# Designing a minibinder against an Aeromonas integrase-like protein

The target is a phage integrase SAM-like domain-containing protein from Aeromonas.

Target sequence: MNKQTNKRTVQKQKTKHNTVRSVIVDEHSLASAIRQHLEIKKYQYAQTTYDISKRKAEQLIKWIGDKPLTSYRASDIELLVVRFCNKKYKGNTINQYLDILRQVFARAVSDGVIHTSPMDGIKKM

Starting binder: NSAEERLLRALLEMQRKLDRMEEEVEKSEEGESEEGKRLAEEYRSKAEMLDEMAALVAKRIRAQ

Here is the predicted structure of the unmutated complex.
Amino acid sequence: MNKQTNKRTVQKQKTKHNTVRSVIVDEHSLASAIRQHLEIKKYQYAQTTYDISKRKAEQLIKWIGDKPLTSYRASDIELLVVRFCNKKYKGNTINQYLDILRQVFARAVSDGVIHTSPMDGIKKM
Amino acid sequence: NSAEERLLRALLEMQRKLDRMEEEVEKSEEGESEEGKRLAEEYRSKAEMLDEMAALVAKRIRAQ
């Protein structure tokens, strides 16, 4: 449903937000953003840290799917956390995956691909 | 290529294998049974333990 109140809504009144999302979004999926995150880490961190991060990122891509960055909502991330909890993952493990997502979405905000991160309301375990 | 670097790579390879084994159990008919859930949890628990070991080994490599 359209959300018009004092925020930009999808109903026809706030075209600036929709235009930015429409023009930019189709080139940037979450899986590709995670892979880009890895490439940056390859050159920023010690090889051992990169190797550990690479395994986690590869697993995360298998779990989260490959949708445009703009299509993710906090509820999508909450469902992922529920899946981790149902599989009895330790909280620290869940946090390590969430940290990858925080960095990926933060870069997407910084790059102007999305306006706000779906991670903003996601608490640490 | 020190012995510790080979150990780190082996730990990471074992983690990937355990990840695949967990995934295969979850996809199977037995994956929804209590026994399948317990087995998948065992693979995940072992992978988490190896992750902790990999972090320790990586710390030792960096300290050299």
């Amino acid at each position: 449903m359209n959300k018009q109140t004092n925020k930009r809504t999808v109903q026809k009144q706030k075209t600036k937000h929709n235009t930015v999302r429409s023009v930019i979004v189709d080139e940037h999926s979450l899986a590709s953003a995670i892979r880009q995150h890895l490439e940056i880490k390859k050159y920023q961190y010690a090889q051992t840290t990169y190797d550990i991060s690479k395994r986690k990122a590869e697993q995360l891509i298998k779990w989260i799917g490959d949708k445009p960055l703009t299509s993710y909502r906090a509820s999508d991330i909450e469902l992922l956390v529920v899946r981790f909890c149902n599989k009895k993952y330790k909280g620290n493990t869940i946090n390590q995956y969430l940290d990858i997502l925080r960095q990926v979405f933060a870069r997407a905000v910084s790059d102007g691909v999305i306006h706000t991160s779906p991670m903003d309301g996601i608490k640490k375990m | 290529n020190s012995a510790e670097e080979r150990l780190l790579r082996a730990l990471l390879e074992m983690q990937r294998k355990l990840d695949r084994m967990e995934e295969e159990v979850e996809k199977s008919e037995e994956g929804e049974s209590e026994e399948g859930k317990r087995l998948a949890e065992e693979y995940r628990s072992k992978a988490e333990m190896l992750d902790e070991m990999a972090a320790l080994v990586a710390k030792r490599i960096r300290a050299q």

All structures and outcomes here are computational predictions, and none has been confirmed by experiment.

## 1. R16Y and R62E

Binder Arg16 rests on target Arg55 and forms a salt bridge with Glu58, while binder Arg62 only grazes target Ala46, Thr48 and Thr49. What do R16Y and R62E do?

Prediction: Modelled binding is much stronger, and this variant becomes the parent sequence. Tyr16 stays on target Arg55 and hydrogen-bonds to Glu58. Glu62 packs against target Ala46 and hydrogen-bonds to both threonines, including the Thr49 backbone. Its carboxylate probably suits these donors near the start of a helix, though either substitution could contribute.

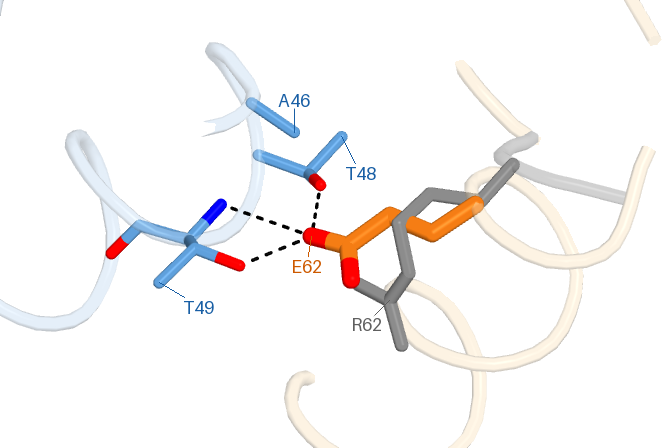
R62E with target Ala46, Thr48 and Thr49, showing the old side chain in gray, the new in orange and target residues in blue. Throughout, dashed lines are the polar contacts of just the one model drawn; the text goes by what most predictions agree on, which may be fewer bonds.

## 2. L8V, L12V, E48D and D51A

The binder's two leucines together cover target Thr48, Asp51 and Ile52. Binder Glu48 engages target Tyr89, Lys90 and Thr93, and binder Asp51 pairs with target Arg55 and Lys56. What if L8V, L12V, E48D and D51A shorten all four?

Prediction: The modelled interaction gets weaker. Ala51 forms neither salt bridge, Asp48 keeps only target Thr93, and Val12 leaves target Asp51. Several of these losses may share the blame.

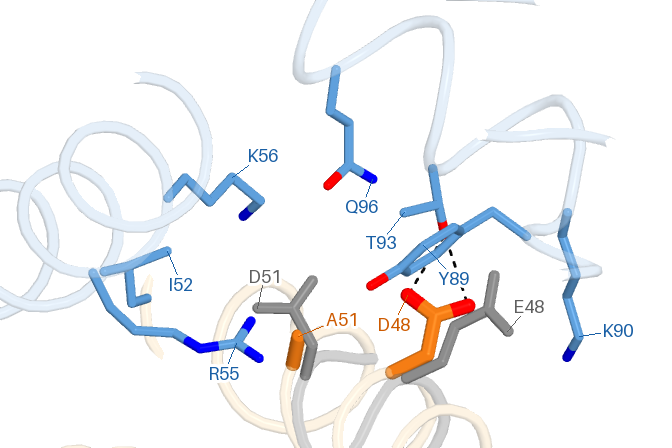
E48D and D51A with target residues including Arg55, Lys56, Lys90 and Thr93.

## 3. E48D

Binder Glu48 lies against target Tyr89, Lys90 and Thr93, hydrogen-bonding to Thr93 and the Lys90 backbone. How does E48D fare alone?

Prediction: It is predicted to weaken binding sharply. Asp48 holds target Thr93 but loses Tyr89 and Lys90. Since the charge is unchanged, reach seems to matter in this parent sequence.

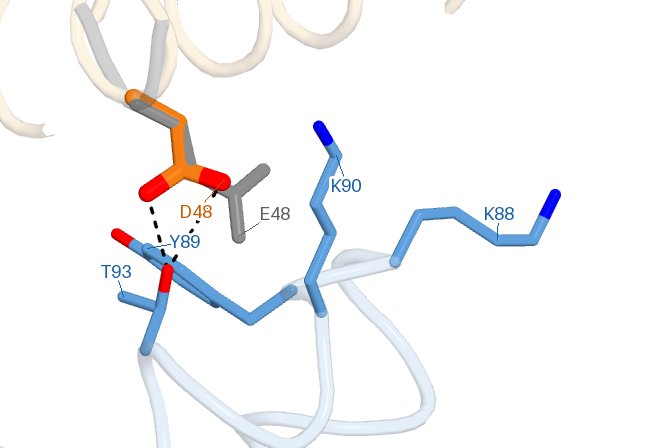
E48D beside target Lys88, Tyr89, Lys90 and Thr93.

## 4. A47L

Binder Ala47 only brushes target Arg55. What does the bulkier A47L do?

Prediction: Computed binding is about the same, and the parent sequence stays. Leu47 scarcely reaches target Arg55 either, so its extra carbons apparently find little to cover.

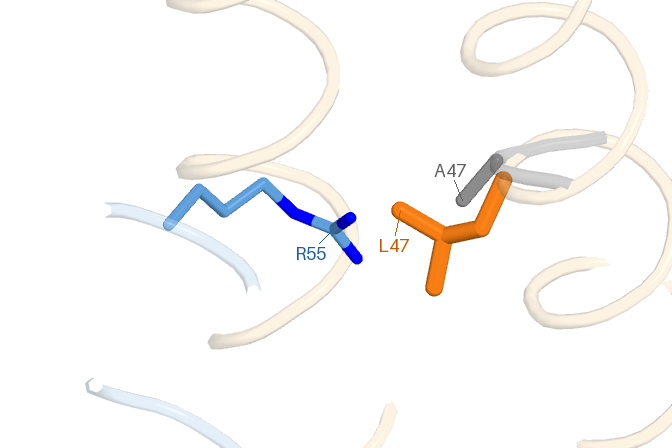
A47L near target Arg55.

## 5. A47M

What about A47M, which puts a long, flexible side chain at the same glancing contact with target Arg55?

Prediction: This variant comes out far behind. Met47 remains marginal to target Arg55, while binder Glu52 loses its salt bridge to target Lys90. The local contacts do not explain why methionine and leucine differ.

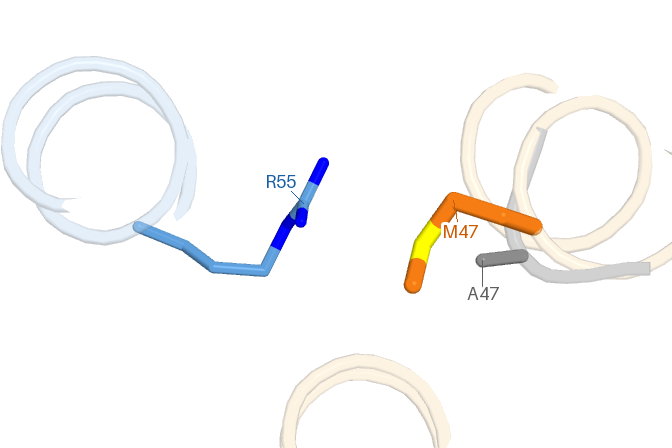
A47M near target Arg55.

## 6. R9E, Q15M, A58M and E62R

In the binder, Arg9 has no stable partner, Gln15 leans on target Arg55, Ala58 skims target Thr48 and Ile52, and Glu62 bonds to target Thr48 and Thr49. What follows from R9E, Q15M, A58M and E62R?

Prediction: Modelled binding is essentially unchanged, and nothing is carried forward. Glu9 meets target Thr48 and both methionines reach target Ile52, but Arg62 disengages and binder Tyr16 loses its hydrogen bond. New packing may offset the lost polar contacts.

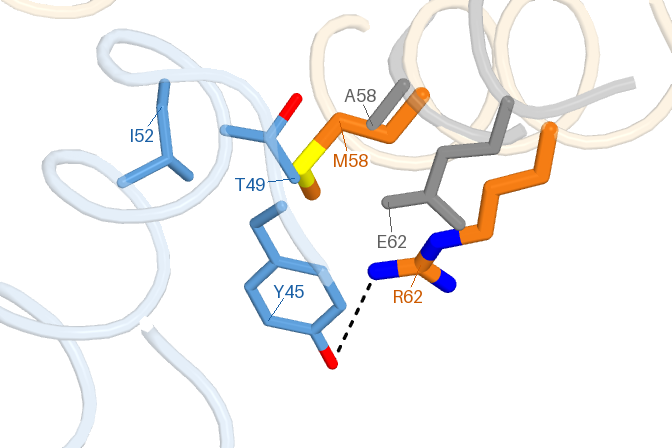
E62R and A58M with target Tyr45, Thr49 and Ile52, the old binder laid onto the new pose.

## 7. E48L

Binder Glu48 combines packing with hydrogen bonds to target Thr93 and the Lys90 backbone. How does the nonpolar E48L compare?

Prediction: The modelled interaction gets much weaker. Leu48 touches only target Tyr89. Its side chain cannot accept hydrogen bonds, which this site probably rewards.

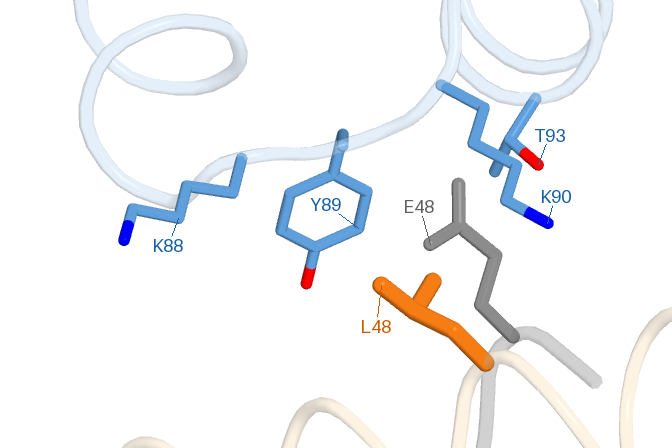
E48L beside target Lys88, Tyr89, Lys90 and Thr93.

## 8. D19S

Binder Asp19 forms a salt bridge with target Arg55. What happens with D19S, which is polar but uncharged?

Prediction: Expected binding is far weaker, and the binder cannot be placed reliably. No new contacts can be read, but losing the charge pair is a plausible cause.

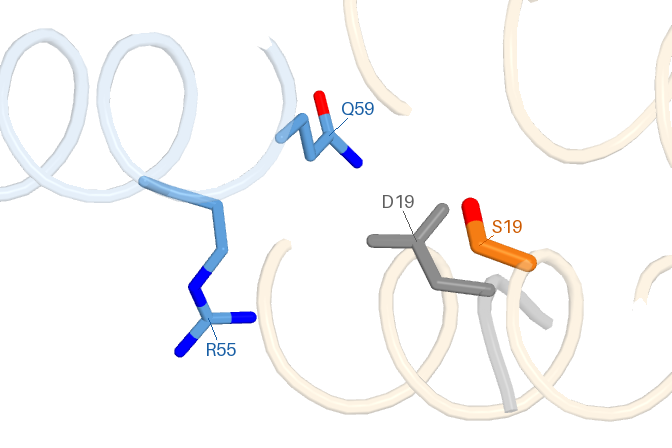
D19S with target Arg55 and Gln59.

## 9. L8F, A40L, E48D and A55Q

On the binder, Leu8 covers target Thr48 and Ile52, Ala40 has no lasting contact, Glu48 holds target Tyr89, Lys90 and Thr93, and Ala55 grazes target Ile52. Where do L8F, A40L, E48D and A55Q lead?

Prediction: The variant comes out ahead and becomes the parent sequence. Phe8 adds target Asp51, and Gln55 lies against target Ile52 while hydrogen-bonding to Gln96. Leu40 stays uninvolved, and Asp48 lacks the old hydrogen bonds. Since E48D alone was harmful, the other substitutions presumably compensate.

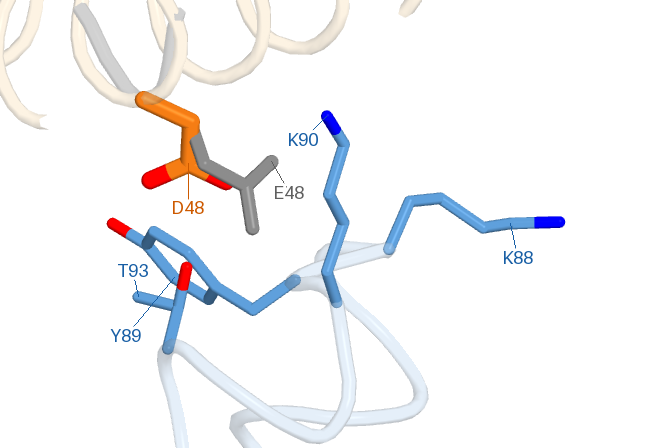
E48D in this combination, with target Lys88, Tyr89, Lys90 and Thr93.

## 10. L12F, Y16K, E26K and I61H

Binder Leu12 and Tyr16 together engage target Asp51, Arg55 and Glu58. Binder Glu26 brushes target Lys87, and binder Ile61 meets target Thr48. What do L12F, Y16K, E26K and I61H bring?

Prediction: They are predicted to weaken binding greatly, leaving no dependable pose. New lysines near target Arg55 and Lys87 could be repelled, although no substitution is isolated.

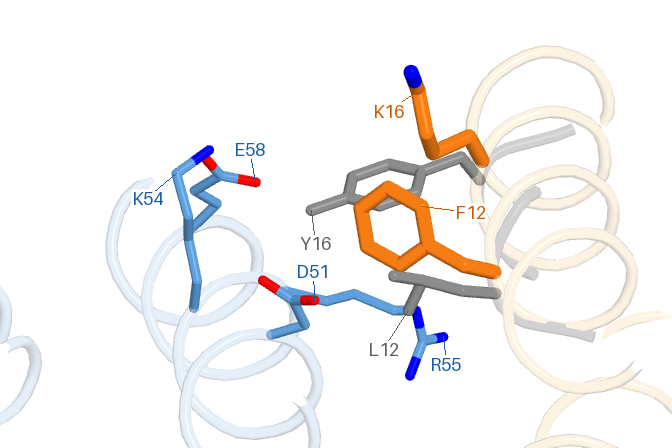
Y16K and L12F laid onto the earlier design's pose, with target Asp51, Lys54, Arg55 and Glu58.

## 11. E22R, E23V, E41A and D51E

Among the binder's acids, Glu22 skims target Tyr89, Glu23 pairs with target Lys62, Glu41 rests on target Lys88, and Asp51 pairs with target Lys56. How do E22R, E23V, E41A and D51E fare?

Prediction: Computed binding is much weaker, and the pose shifts. Glu51 keeps target Lys56, but Val23 and Ala41 disengage, Arg22 makes only glancing contacts, and binder Asp19 loses target Arg55. Shedding negative charge probably suits this basic surface poorly.

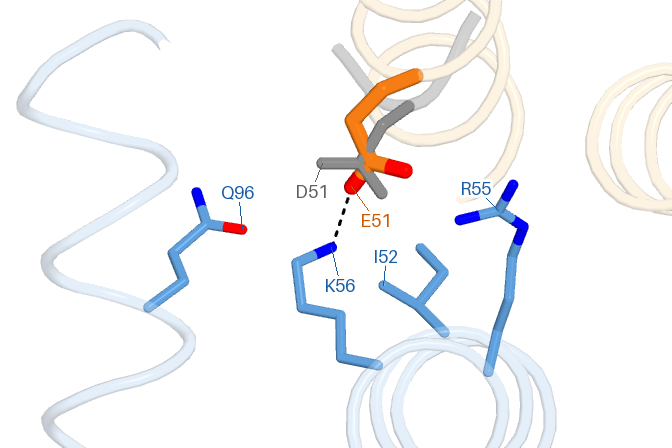
D51E with target Ile52, Arg55, Lys56 and Gln96.

## 12. F8I, Y16M, E22D and R44W

Binder Phe8 covers target Thr48, Asp51 and Ile52, and binder Tyr16 engages target Arg55 and Glu58. Binder Glu22 grazes target Tyr89, while binder Arg44 lies against target Lys87 and Tyr89. What comes of F8I, Y16M, E22D and R44W?

Prediction: The variant falls far behind, with no trustworthy placement. Tryptophan's bulk or the loss of tyrosine's hydroxyl might matter, but there are no contacts to judge by.

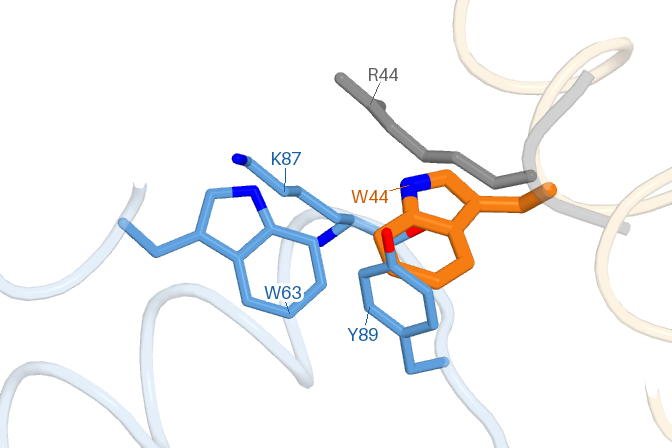
R44W laid onto the earlier design's pose, with target Trp63, Lys87 and Tyr89.

## 13. F8K and E23D

Binder Phe8 sits on target Thr48, Asp51 and Ile52, and binder Glu23 packs and pairs with target Lys62. What is the effect of F8K and E23D?

Prediction: The modelled interaction gets far weaker. Lys8 gains a salt bridge to target Asp51 but leaves Ile52, and Asp23 keeps its bridge without the packing. Charge pairs apparently cannot replace the lost nonpolar contact.

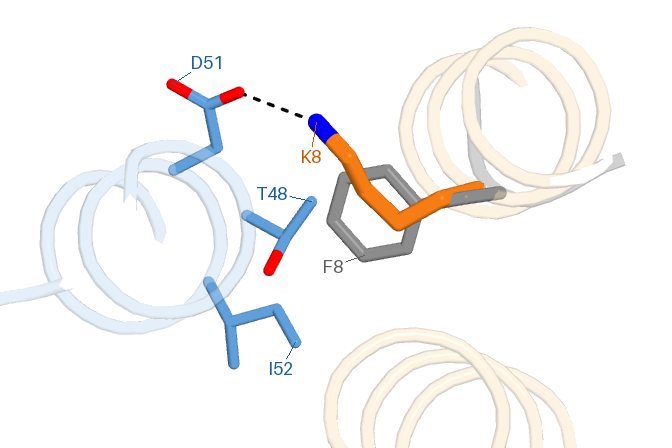
F8K with target Thr48, Asp51 and Ile52.

## 14. D48G and A58H

Binder Asp48 rests on target Tyr89 and Thr93, while binder Ala58 hardly reaches target Thr48 and Ile52. How do D48G and A58H balance out?

Prediction: Expected binding is much weaker. His58 hydrogen-bonds to target Thr48 and Thr49, but Gly48 has no stable contact. That loss, or glycine's tendency to loosen helices, may outweigh the gains, though histidine could also be costly.

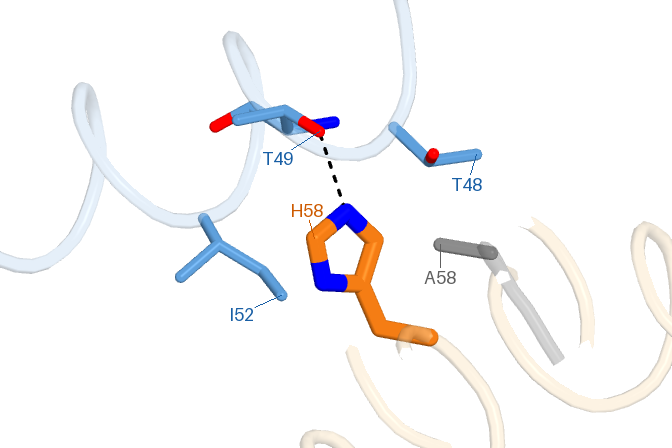
A58H with target Thr48, Thr49 and Ile52.

## 15. F8V

Binder Phe8 spans target Thr48, Asp51 and Ile52. What happens when F8V removes the ring?

Prediction: Modelled binding holds about level, and the parent sequence keeps Phe8. Val8 still covers target Thr48 and Ile52, and binder Leu12 regains target Ile52. A smaller hydrophobic residue appears sufficient.

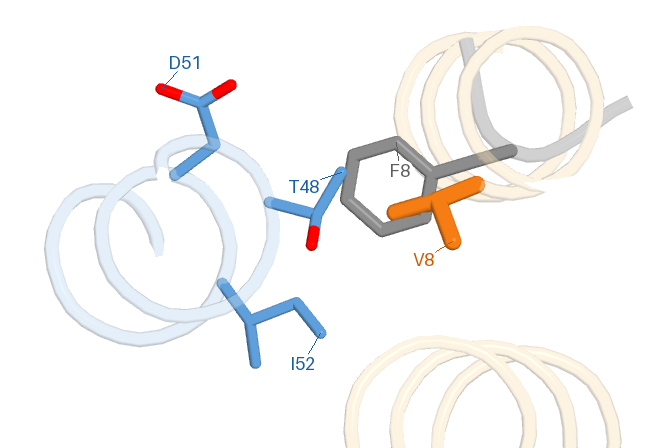
F8V with target Thr48, Asp51 and Ile52.

## 16. F8L and E52Q

Binder Phe8 occupies that same patch, and binder Glu52 forms a salt bridge with target Lys90. What do F8L and E52Q change?

Prediction: The pair is predicted to weaken binding. Leu8 touches target Thr48 and Ile52, as the tolerated valine did, while Gln52 has no lasting partner. The missing salt bridge is therefore the likelier cause, though it is not tested alone.

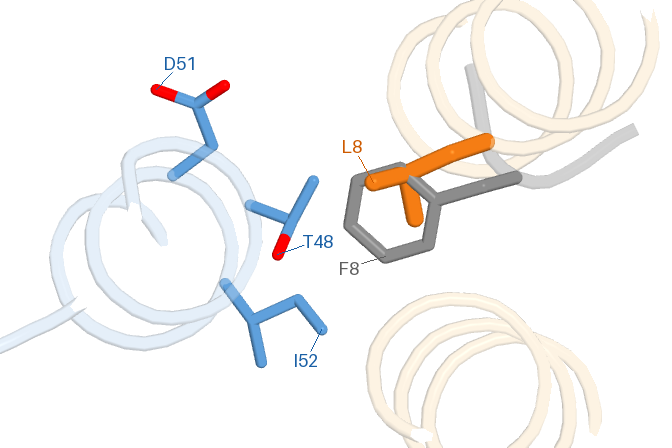
F8L with target Thr48, Asp51 and Ile52.

## 17. D19E

Binder Asp19 pairs with target Arg55 and touches Gln59. How does D19E, one carbon longer, compare?

Prediction: It comes out behind. Glu19 keeps the salt bridge but leaves target Gln59, and binder Tyr16 loses its hydrogen bond to target Glu58. The extra length probably disturbs the neighbouring fit.

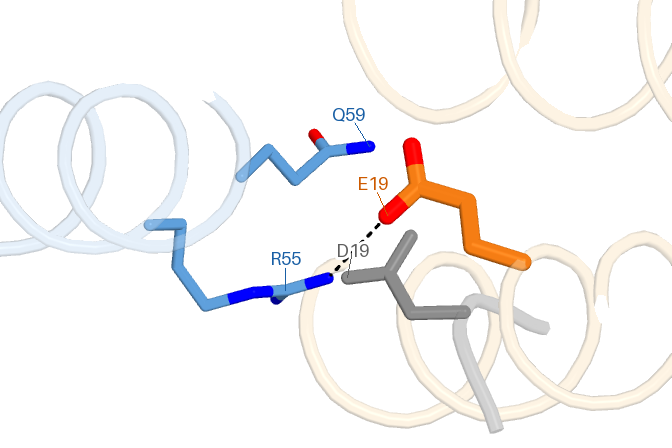
D19E with target Arg55 and Gln59.

## 18. Q15V and A58F

Binder Gln15 lies along target Arg55, and binder Ala58 brushes target Thr48 and Ile52. What results from the more hydrophobic Q15V and A58F?

Prediction: Computed binding is far weaker, and no reliable pose emerges. Valine is a poor helix former and phenylalanine might crowd the interface, but both explanations are conjecture.

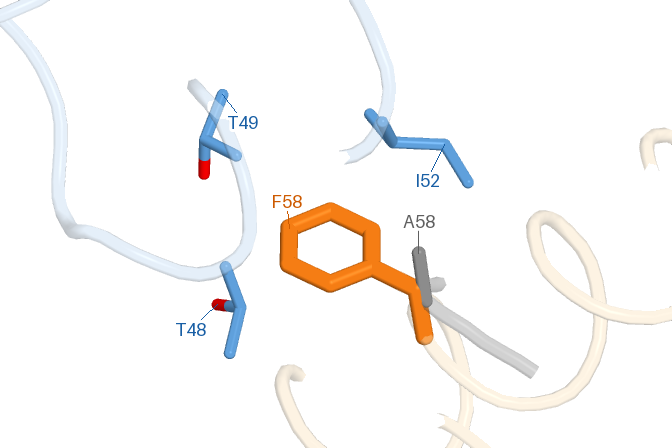
A58F with target Thr48, Thr49 and Ile52.

## 19. R44A

Binder Arg44 lies against target Tyr89 and Lys87, close to the lysine's positive charge. What does trimming it with R44A do?

Prediction: The modelled interaction gets stronger, and R44A is kept. Ala44 still touches both residues, while binder Glu22 gains a salt bridge to target Lys87 and a hydrogen bond to Tyr89. Removing arginine likely relieves repulsion and lets the acid approach.

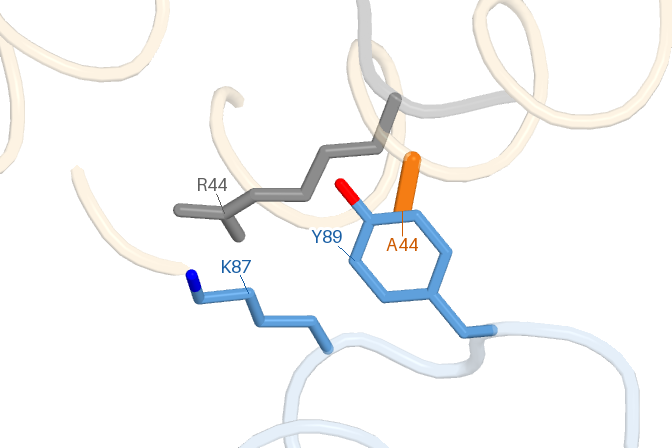
R44A with target Lys87 and Tyr89.

## What the target wants from a binder

The best design carries L8F, R16Y, A40L, R44A, E48D, A55Q and R62E, and its predicted binding is much stronger than the starting binder's.

Final sequence: NSAEERLFRALLEMQYKLDRMEEEVEKSEEGESEEGKRLLEEYASKADMLDEMAQLVAKRIEAQ

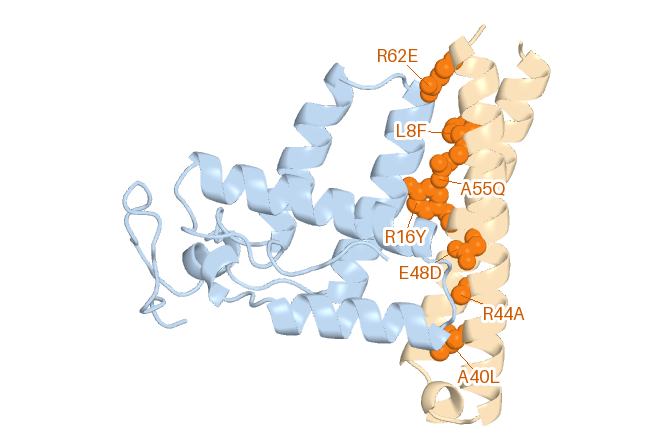
The final complex, with the target pale blue, the binder pale orange and side chains that differ from the start as orange spheres.

The predictions favor an acidic binder face. Binder Asp19 pairs with target Arg55, Glu22 and Glu26 with target Lys87, Glu23 with target Lys62, and Asp51 with target Lys56. Binder position 48 suits a carboxylate that bonds to target Thr93 and the Lys90 backbone. Glutamate wins the direct comparison, although aspartate makes both bonds in the final design.

Around target Thr48, Asp51 and Ile52, they favor hydrophobic side chains at binder positions 8, 12 and 61. Hydrogen bonds complete the interface, from binder Tyr16 to target Glu58, binder Gln55 to target Gln96, and binder Glu62 to target Thr48 and Thr49.

On the binder, the predictions prefer alanine to arginine at 44. They argue against replacing Asp19 with serine or glutamate, removing the acid at 48, or placing methionine at 47. Less certainly, they also disfavor neutralizing Glu52 or adding positive charge opposite the target's basic residues.